A loop tryptophan, set beside a run of lysines and arginines, is the landmark of the site studied here on the addiction module toxin RelE from candidate phyla bacteria. The binder is an antibody Fv. All structures and effects described below are predictions from a structural model, plausible but not verified by measurement.

Target sequence: MKYQVSLAPAVTKFLTKVTKQDRYRIIKGLLSLRQDPFLGKKLKGMFAGFYSIRVWPYRIIYDVRQKECLVFVIRIGSRKDVYRCRS

Starting Fv: VH: QVQLQQSGPRLVRPSQTLSLTCAISGDSVSNDDAAWSWIRQSPSRGLEWLGRTFYRNRWEDDYAVSVKSRITVNPDTSRNQFTLQLNSVTPEDTALYYCARLFDGLTPDDDDEDYWGQGTLVTVSS VL: QSALTQPASVSGSPGQSITISCTGTSSDIDGYGGVSWYQQHPDKAPKVLLYEDSERASGVSSRFSGSKSGNTASLTISGLQAEDQADYHCSSQVSFRRYVFGGGTKLTVL

A model of the two together, with the target as the first chain:
Amino acid sequence: MKYQVSLAPAVTKFLTKVTKQDRYRIIKGLLSLRQDPFLGKKLKGMFAGFYSIRVWPYRIIYDVRQKECLVFVIRIGSRKDVYRCRS
Amino acid sequence: QVQLQQSGPRLVRPSQTLSLTCAISGDSVSNDDAAWSWIRQSPSRGLEWLGRTFYRNRWEDDYAVSVKSRITVNPDTSRNQFTLQLNSVTPEDTALYYCARLFDGLTPDDDDEDYWGQGTLVTVSS
Amino acid sequence: QSALTQPASVSGSPGQSITISCTGTSSDIDGYGGVSWYQQHPDKAPKVLLYEDSERASGVSSRFSGSKSGNTASLTISGLQAEDQADYHCSSQVSFRRYVFGGGTKLTVL
């Protein structure tokens, strides 16, 4: 089964700001989700229903829309930042 | 508390199948926050991660490249346990075998502890 | 055969600092989960000390610290104590689906 991966605008912007090496590693991680988006860990709490993968040192939070075969990436950031409700 | 209790034979002949069982208490094998691993340890190779099984949207398995052709890790939800089967063993498969629920630190809701079985020393010899 | 190479043994005296190295390829060391470190006392299962190169697990003393430079991760134990005598193992998540361990290092105190 193949999924399409779509990025929220904030995620696209984040990718323009990281190093070239980190960008390639993140993109490779995102491509892995096309083949199996359930590789990630299912989140609880305020992110219930979303999934997370790690491309060290970053975390990627995404939604799986199974009926549409779509992975929607909503956040990328460090462990400290990505799960936080911004105060 | 989560506890893992191993069982299985301690002596296996070459070419036979090594089978070990890990019974889980304090958690469910179908816990979609967890993955259930087998690791072995020998003086010559140290620790060696063999594989895991876990449930997300479906049951998944992952195996180390070195054993992928010979290994199966199976969940058993009715007995709340998971098993290791390693086919066609040789004396090089002699090791101390552990089952574990490994800590990964991925999410803020994770408990930051490993849970390991007591270990089973399996000898492969004729 | 280990993807990650560690010295077979290291030694130190109480109060000293020691460092244990873990070396691999860039893909193995800069893997998806970073480098983890485990402590294993005789006849016990391993216990996680550090994860993601330098983050301490809950309850782990600040005497244990981790770093990474190039293709080498390092565990440093400062203020060495007799209770630190154990085997130490590094590990890395080399893909989303697979993990590897180093060969292990025996630490002798005195």
């Amino acid at each position: 089964m193949k999924y399409q991966v779509s990025l929220a605008p904030a995620v696209t912007k984040f990718l323009t700001k990281v190093t070239k090496q980190d960008r390639y590693r993140i993109i490779k991680g995102l491509l892995s989700l096309r083949q199996d988006p359930f590789l990630g860990k299912k989140l609880k709490g305020m992110f219930a229903g979303f999934y997370s993968i790690r491309v060290w040192p970053y975390r990627i939070i995404y939604d799986v829309r199974q009926k549409e075969c779509l992975v929607f990436v909503i956040r990328i950031g460090s462990r400290k930042d990505v799960y936080r409700c911004r105060s | 508390q989560v506890q893992l209790q191993q069982s299985g034979p301690r002596l296996v002949r070459p070419s036979q199948t090594l089978s070990l069982t890990c019974a889980i208490s304090g958690d469910s094998v179908s816990n979609d926050d967890a993955a259930w691993s087998w690791i072995r340890q020998s003086p010559s190779r140290g620790l060696e991660w063999l594989g895991r099984t876990f449930y997300r949207n479906r049951w998944e398995d992952d195996y180390a490249v070195s054993v992928k052709s010979r290994i199966t890790v199976n969940p058993d939800t009715s007995r709340n346990q998971f098993t290791l089967q390693l086919n066609s063993v040789t004396p090089e498969d002699t090791a101390l075998y552990y089952c574990a629920r490994l800590f990964d630190g991925l999410t803020p809701d994770d408990d930051d502890e490993d849970y390991w079985g007591q270990g089973t020393l399996v000898t492969v010899s004729s | 055969q280990s993807a990650l190479t560690q010295p077979a043994s290291v030694s130190g005296s109480p109060g000293q600092s020691i460092t244990i190295s873990c070396t691999g390829t860039s893909s193995d060391i800069d893997g998806y989960g970073g480098v983890s470190w485990y402590q294993q006392h005789p006849d016990k299962a391993p216990k996680v000390l550090l994860y993601e190169d330098s983050e301490r697990a809950s309850g782990v003393s600040s005497r244990f610290s981790g770093s990474k430079s190039g293709n080498t991760a390092s565990l440093t134990i400062s203020g060495l104590q007799a209770e630190d005598q154990a085997d130490y193992h590094c590990s890395s998540q080399v893909s989303f689906r697979r993990y590897v361990f180093g060969g292990g290092t025996k630490l002798t105190v005195l």

Numbering is sequential along each chain and follows no antibody scheme. Binder residues carry VH or VL, and residues without a prefix belong to the target. Each trial is compared with the parent sequence, the best design up to that point.

## Trial 1

VH E60N + VH P108I + VL D53V is predicted to bind better and becomes the parent sequence. VH E60, in CDR-H2, sits near the like charge of D36, so the neutral asparagine plausibly relieves a repulsion. VL V53 rests against W56 as the aspartate does, while VH I108 gives up the proline's contact with Y83. No single mutation can be credited.

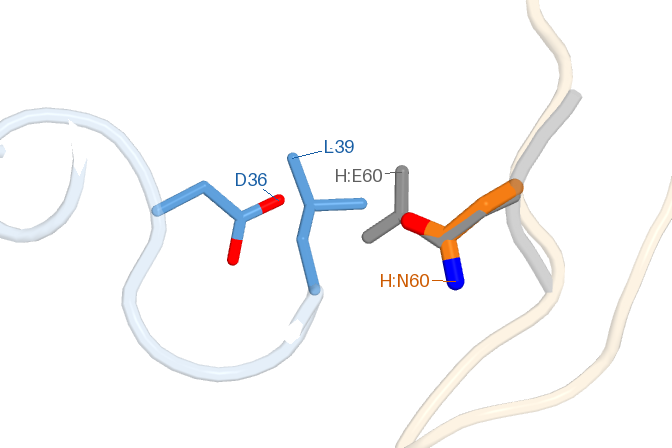
VH E60N beside D36 and L39, with the old side chain gray, the new one orange and target residues blue. Each close-up shows one of several predicted models, with close polar atoms joined by dashes; a bond that most other predictions lack is treated as absent in the text.

## Trial 2

VH N57T + VH R58Y leaves predicted binding about the same and is not kept. In CDR-H2, VH T57 retains the contact with F38 and adds a hydrogen bond to target Y51. VH Y58 replaces a salt bridge to D36 with a hydrogen bond and leans on F38, apparently an even exchange.

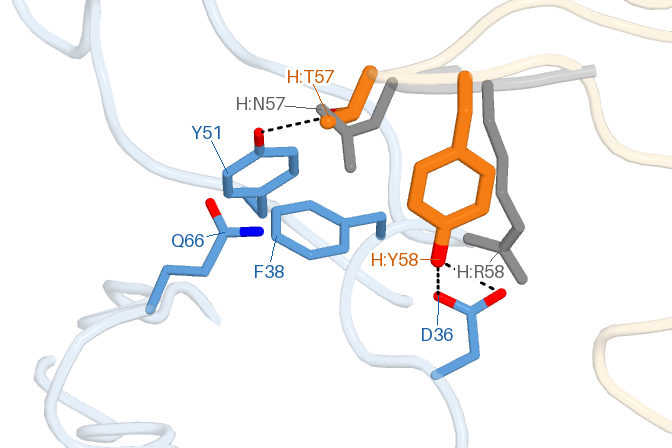
VH N57T + VH R58Y with D36, F38, Y51 and Q66.

## Trial 3

With VH D104T + VL D30T, the modelled interaction is essentially unchanged, and the parent sequence stands. Backbone hydrogen bonds from VH 104 to R54 and from VL 30 to R25 disappear, as does the VL D30 bond to Q21, although VL T30 still lies against R25. Neither aspartate seems indispensable.

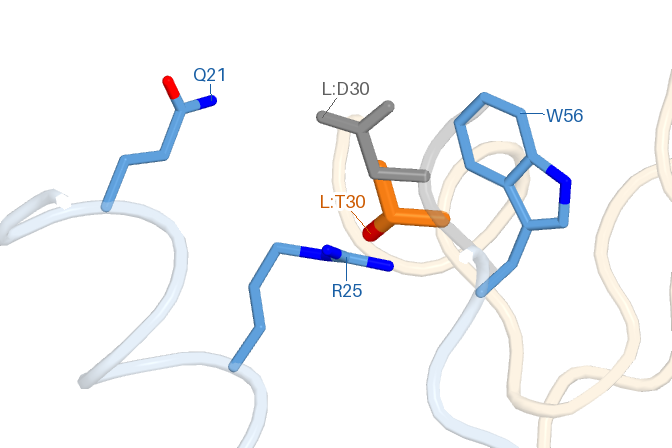
VL D30T with Q21, R25 and W56.

## Trial 4

VH R56L + VH T107M + VL E52A is predicted to bind far worse and is dropped. The variant cannot be placed reliably on the target, so only the old contacts offer clues. VL E52 forms salt bridges with R54 and R59, and VH R56 hydrogen-bonds to the L39 backbone. Nonpolar side chains can do neither, a likelier cause than the change at VH T107, which only grazes L43.

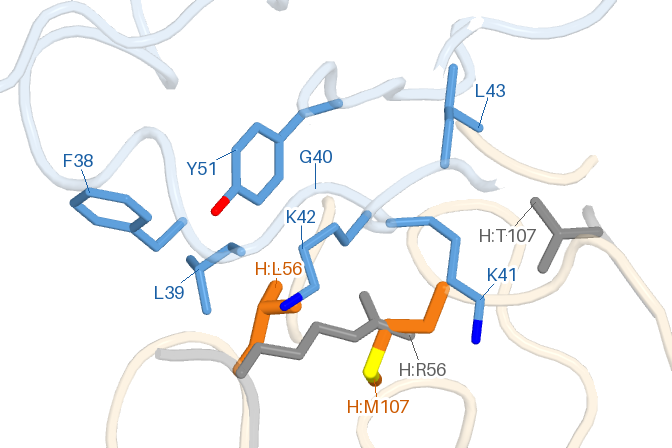
VH R56L + VH T107M, laid onto the parent's pose, near F38, L39, K41 and L43.

## Trial 5

Predicted affinity holds level for VH N57D + VL E55K + VL F96L, which is not carried forward. VH D57 gains a salt bridge to K42, perhaps offset by VL K55 bringing positive charge near R59. In CDR-L3, VL L96 keeps the phenylalanine's contacts with S32 and I53 and trades G29 for L39, suggesting that another sizeable hydrophobic residue can serve.

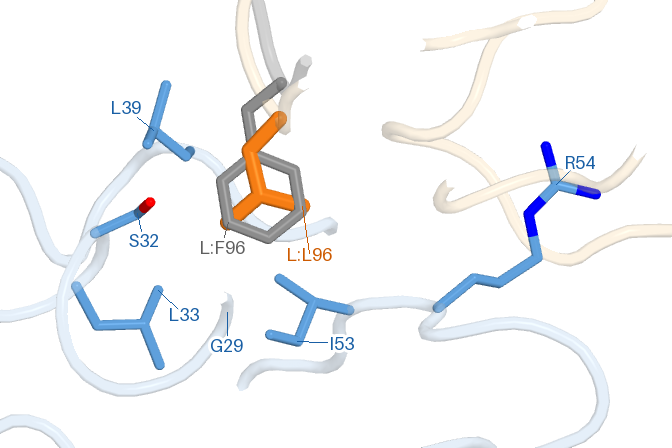
VL F96L with G29, S32, L39 and I53.

## Trial 6

VH D32R + VH N60D + VL V53W is far inferior by the score and is discarded. No dependable bound arrangement emerges. Each mutation is a possible cause: an arginine arrives near K42, an acid returns beside D36, and a bulky ring replaces the valine against W56.

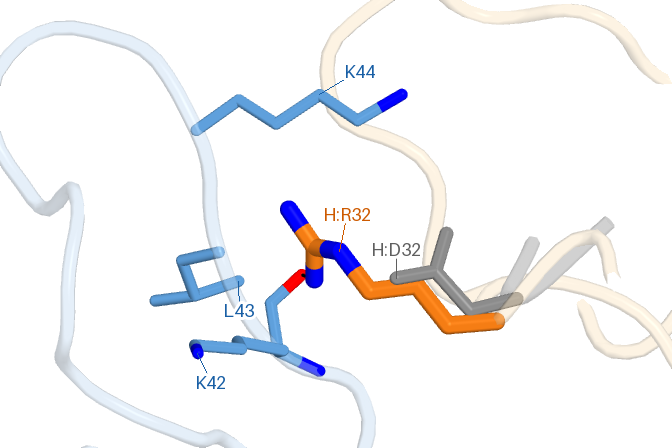
VH D32R with K42, L43 and K44.

## Trial 7

With VH N60R + VH L106M, predicted binding is stronger, and both mutations enter the parent sequence. VH R60 forms a salt bridge with D36, which the asparagine only brushes. In CDR-H3, VH L106 lies against R54 and R59, whereas the more flexible methionine spreads over K41, S52, I53 and R54, its backbone bonding to R59 and Y83. Charge pairing and fuller packing may both contribute.

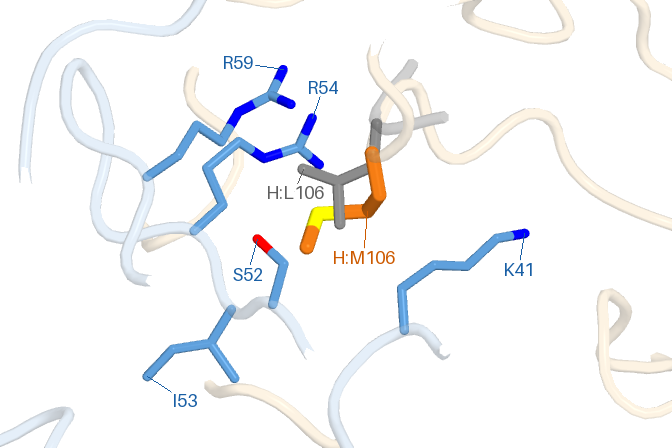
VH L106M with K41, S52, I53, R54 and R59.

## Trial 8

The modelled interaction gets weaker with VH N57D + VH R60G, so neither is kept. VH D57 leaves F38 and engages K42 and target Y51, but the glycine forfeits the D36 salt bridge, and VH F54 and VH R56 lose contacts with L39. Because VH N57D is tolerated in trial 5, the missing arginine is the likelier cause.

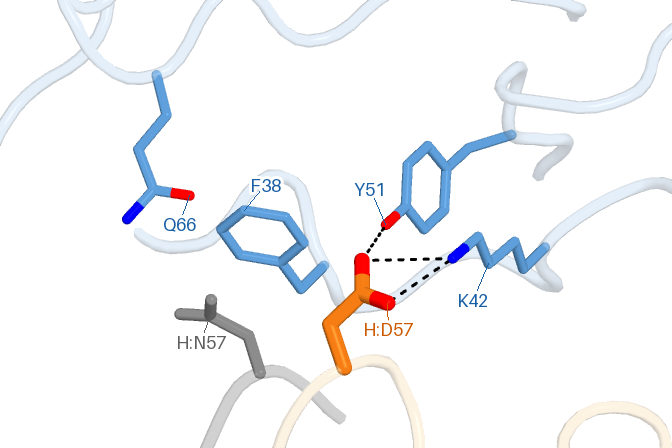
VH N57D with F38, K42, Y51 and Q66.

## Trial 9

Predicted affinity is much lower for VH D33Y + VL G33Q + VL G34K, which is set aside. In CDR-H1, the tyrosine lies along K42, L43 and K44 but cannot replace the aspartate's salt bridge to K44. Both VL glycines sit at the edge of W56, and VL K34 now pushes a positive charge against R54. The backbone bonds from VL D30 to R25 and VL Y32 to W56 also vanish, suggesting that CDR-L1 is dislodged.

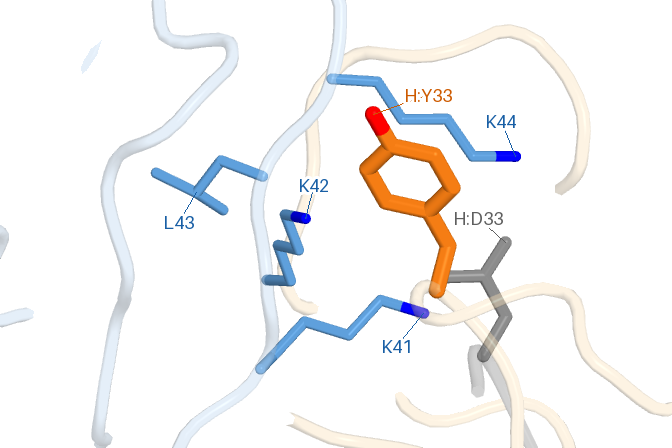
VH D33Y with K41, K42, L43 and K44.

## Trial 10

VL G33A + VL V53I + VL F96Y is predicted to bind worse and is not retained. The alanine remains marginal to the interface, and the isoleucine keeps the valine's contact with W56. VL Y96, however, leaves G29 and S32 and hydrogen-bonds to the R54 backbone. VH M106 loses its hold on I53, R59 and Y83, so the added hydroxyl may disturb a surface that the CDR3 loops share.

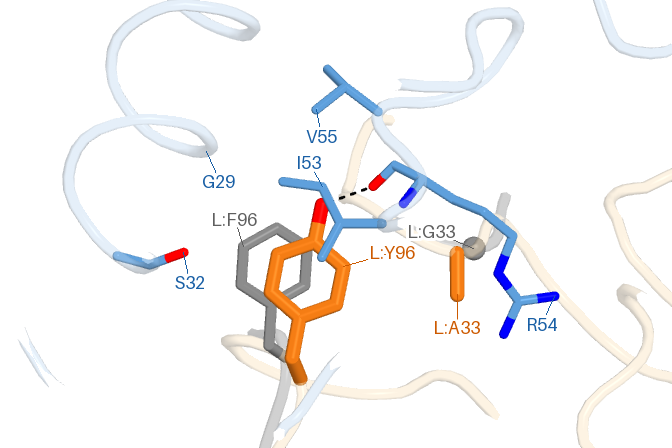
VL G33A + VL F96Y with G29, S32, I53, R54 and V55.

## Trial 11

VL Y32R + VL G34A makes predicted binding far weaker, and the parent sequence stays. VL Y32 rests on V55 and pairs its backbone with that of W56. The arginine loses these contacts and sits near K28, where repulsion is likely. New contacts from VL A34 to R54 and VL D30 to R25 do not compensate.

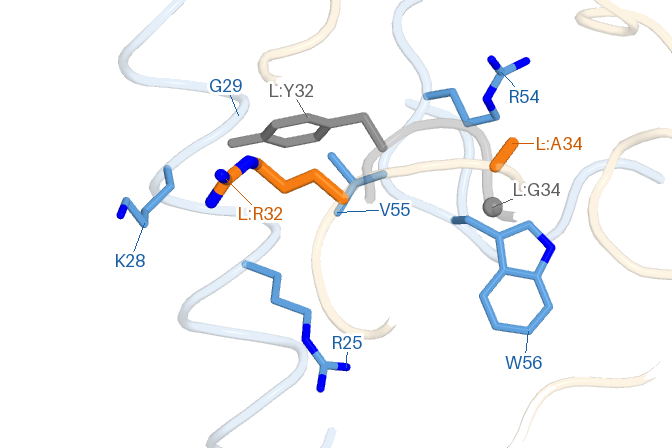
VL Y32R + VL G34A with R25, K28, R54, V55 and W56.

## Trial 12

VL Y32F + VL F96T is inferior by the score and is dropped. VL F32 preserves the contacts with V55 and W56 and also reaches G29 and R54. The small, polar VL T96 keeps S32 but loses G29 and I53, making it the more probable liability.

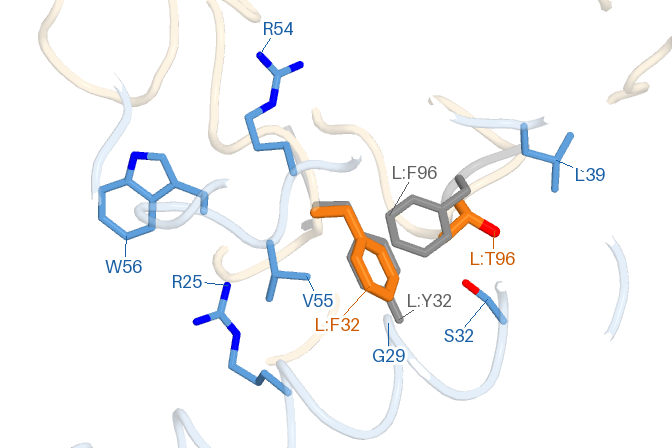
VL Y32F + VL F96T with G29, S32, R54, V55 and W56.

## Trial 13

For VH N57D + VH M106L + VL D30E, predicted affinity is lower, and nothing is carried forward. VH D57 stays against F38, this time without a salt bridge, and VL E30 keeps the backbone bond to R25. The branched leucine misses I53, which the methionine reaches. This agrees with trial 7, though neither trial isolates the position.

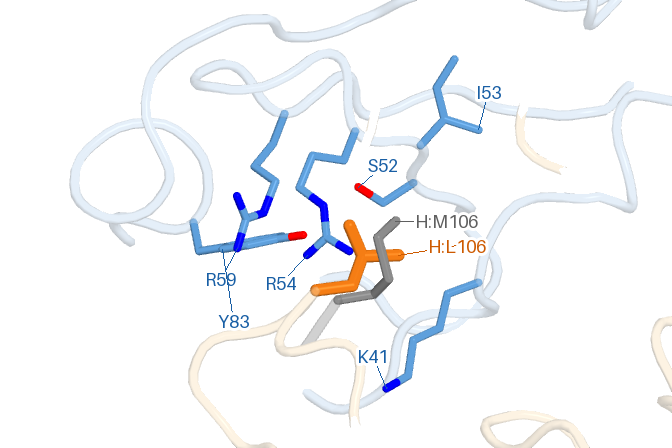
VH M106L with K41, S52, I53, R54, R59 and Y83.

## Trial 14

VH R60H + VH T107E + VL E52D is predicted to bind about as well as the parent sequence, which remains in place. The histidine gives up the D36 salt bridge, while VH E107 stays on K41 and adds L43 and a backbone bond to R79, possibly in compensation. VL D52 packs less than the glutamate but still pairs with R54 and R59, suggesting that charge matters more than length here.

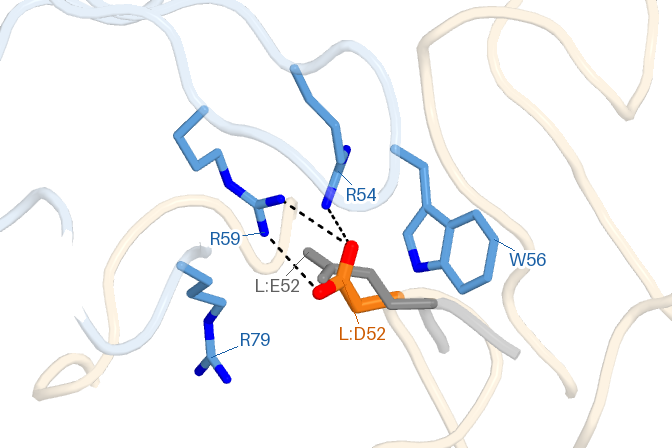
VL E52D with R54, W56, R59 and R79.

## Trial 15

VH R60H + VH I108M weakens the modelled interaction and is not kept. The histidine settles on L39 instead of pairing with D36, and VH M108 loses the isoleucine's contact with Y83. The Fv also shifts on the target, with the VH D33 salt bridge moving from K44 to K41, so the cost is hard to assign.

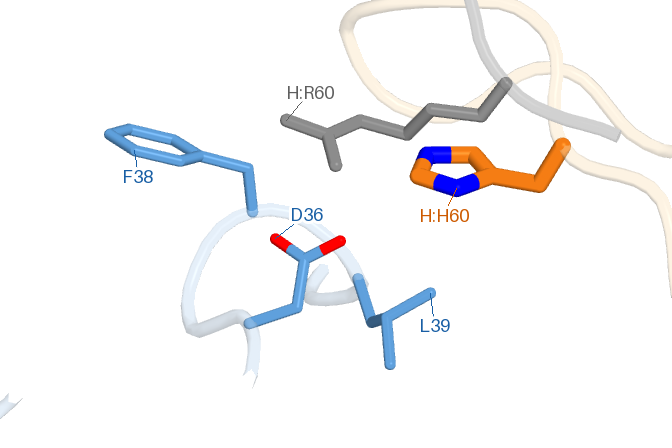
VH R60H with D36, F38 and L39.

## Trial 16

Predicted binding is weaker with VL G31I + VL F96G, and the parent sequence is unchanged. VL I31 gains a backbone bond to R25 and a contact with K28, where the glycine hardly engages. Removing the VL F96 ring, however, abandons its contacts with G29, S32 and I53, which probably outweighs that gain.

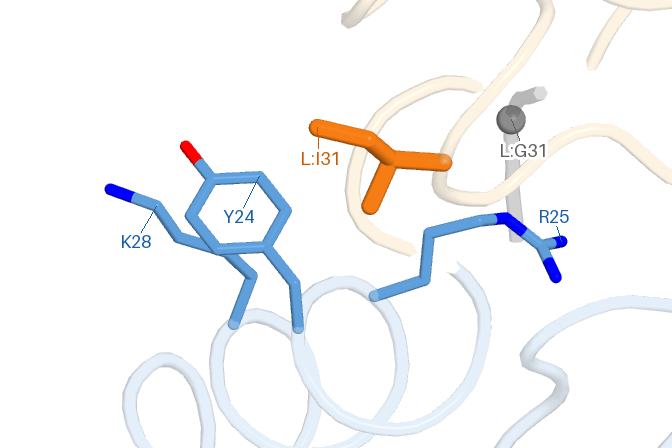
VL G31I with Y24, R25 and K28, the old binder laid onto the new pose.

## Trial 17

VH D104S + VH I108P is predicted to bind better and is adopted. The serine keeps the backbone bond to R54 and drops the salt bridge to K41, which VH D33 takes up. The proline, restoring the starting residue, touches R79 as well as Y83, and VH G105 gains a backbone bond to R79. Proline may steady CDR-H3 in this setting, but it is removed in trial 1, which also improves, so its own contribution is uncertain.

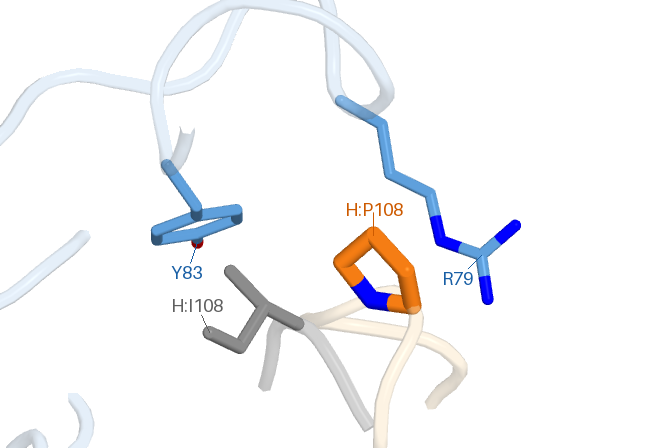
VH I108P with R79 and Y83.

## The resulting design

The best design overall comes from trial 17: VH: QVQLQQSGPRLVRPSQTLSLTCAISGDSVSNDDAAWSWIRQSPSRGLEWLGRTFYRNRWRDDYAVSVKSRITVNPDTSRNQFTLQLNSVTPEDTALYYCARLFSGMTPDDDDEDYWGQGTLVTVSS VL: QSALTQPASVSGSPGQSITISCTGTSSDIDGYGGVSWYQQHPDKAPKVLLYEVSERASGVSSRFSGSKSGNTASLTISGLQAEDQADYHCSSQVSFRRYVFGGGTKLTVL

It differs from the start by VH E60R + VH D104S + VH L106M + VL D53V and is predicted to bind far better, although its interface is modelled with only moderate confidence.

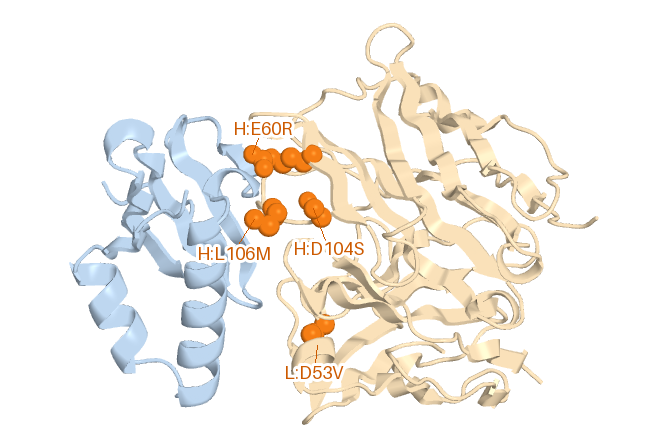
The final complex, with the target pale blue, the binder pale orange and side chains that differ from the start as orange spheres.

Because every trial combines mutations, preferences at single positions are inferences. The predictions favor matching charge locally. The mostly basic site is met by acids at VL 52, facing R54 and R59, and at VH 33 and VH 110, facing the region of K41 and K44. D36 is the acidic exception, and arginine at VH 60 suits it best among the residues tried.

For packing, the predictions favor methionine at VH 106 across the strand carrying I53, phenylalanine or perhaps leucine at VL 96, and an aromatic residue at VL 32 whose backbone pairs with W56. Valine at VL 53 is compatible with W56, and serine at VH 104 together with proline at VH 108 suits CDR-H3. They argue against an acid beside D36, new positive charges in CDR-L1, removal of the acid at VH 33 or VL 52, larger residues in place of VL G33 and VL G34, and a small or hydroxyl-bearing side chain at VL 96.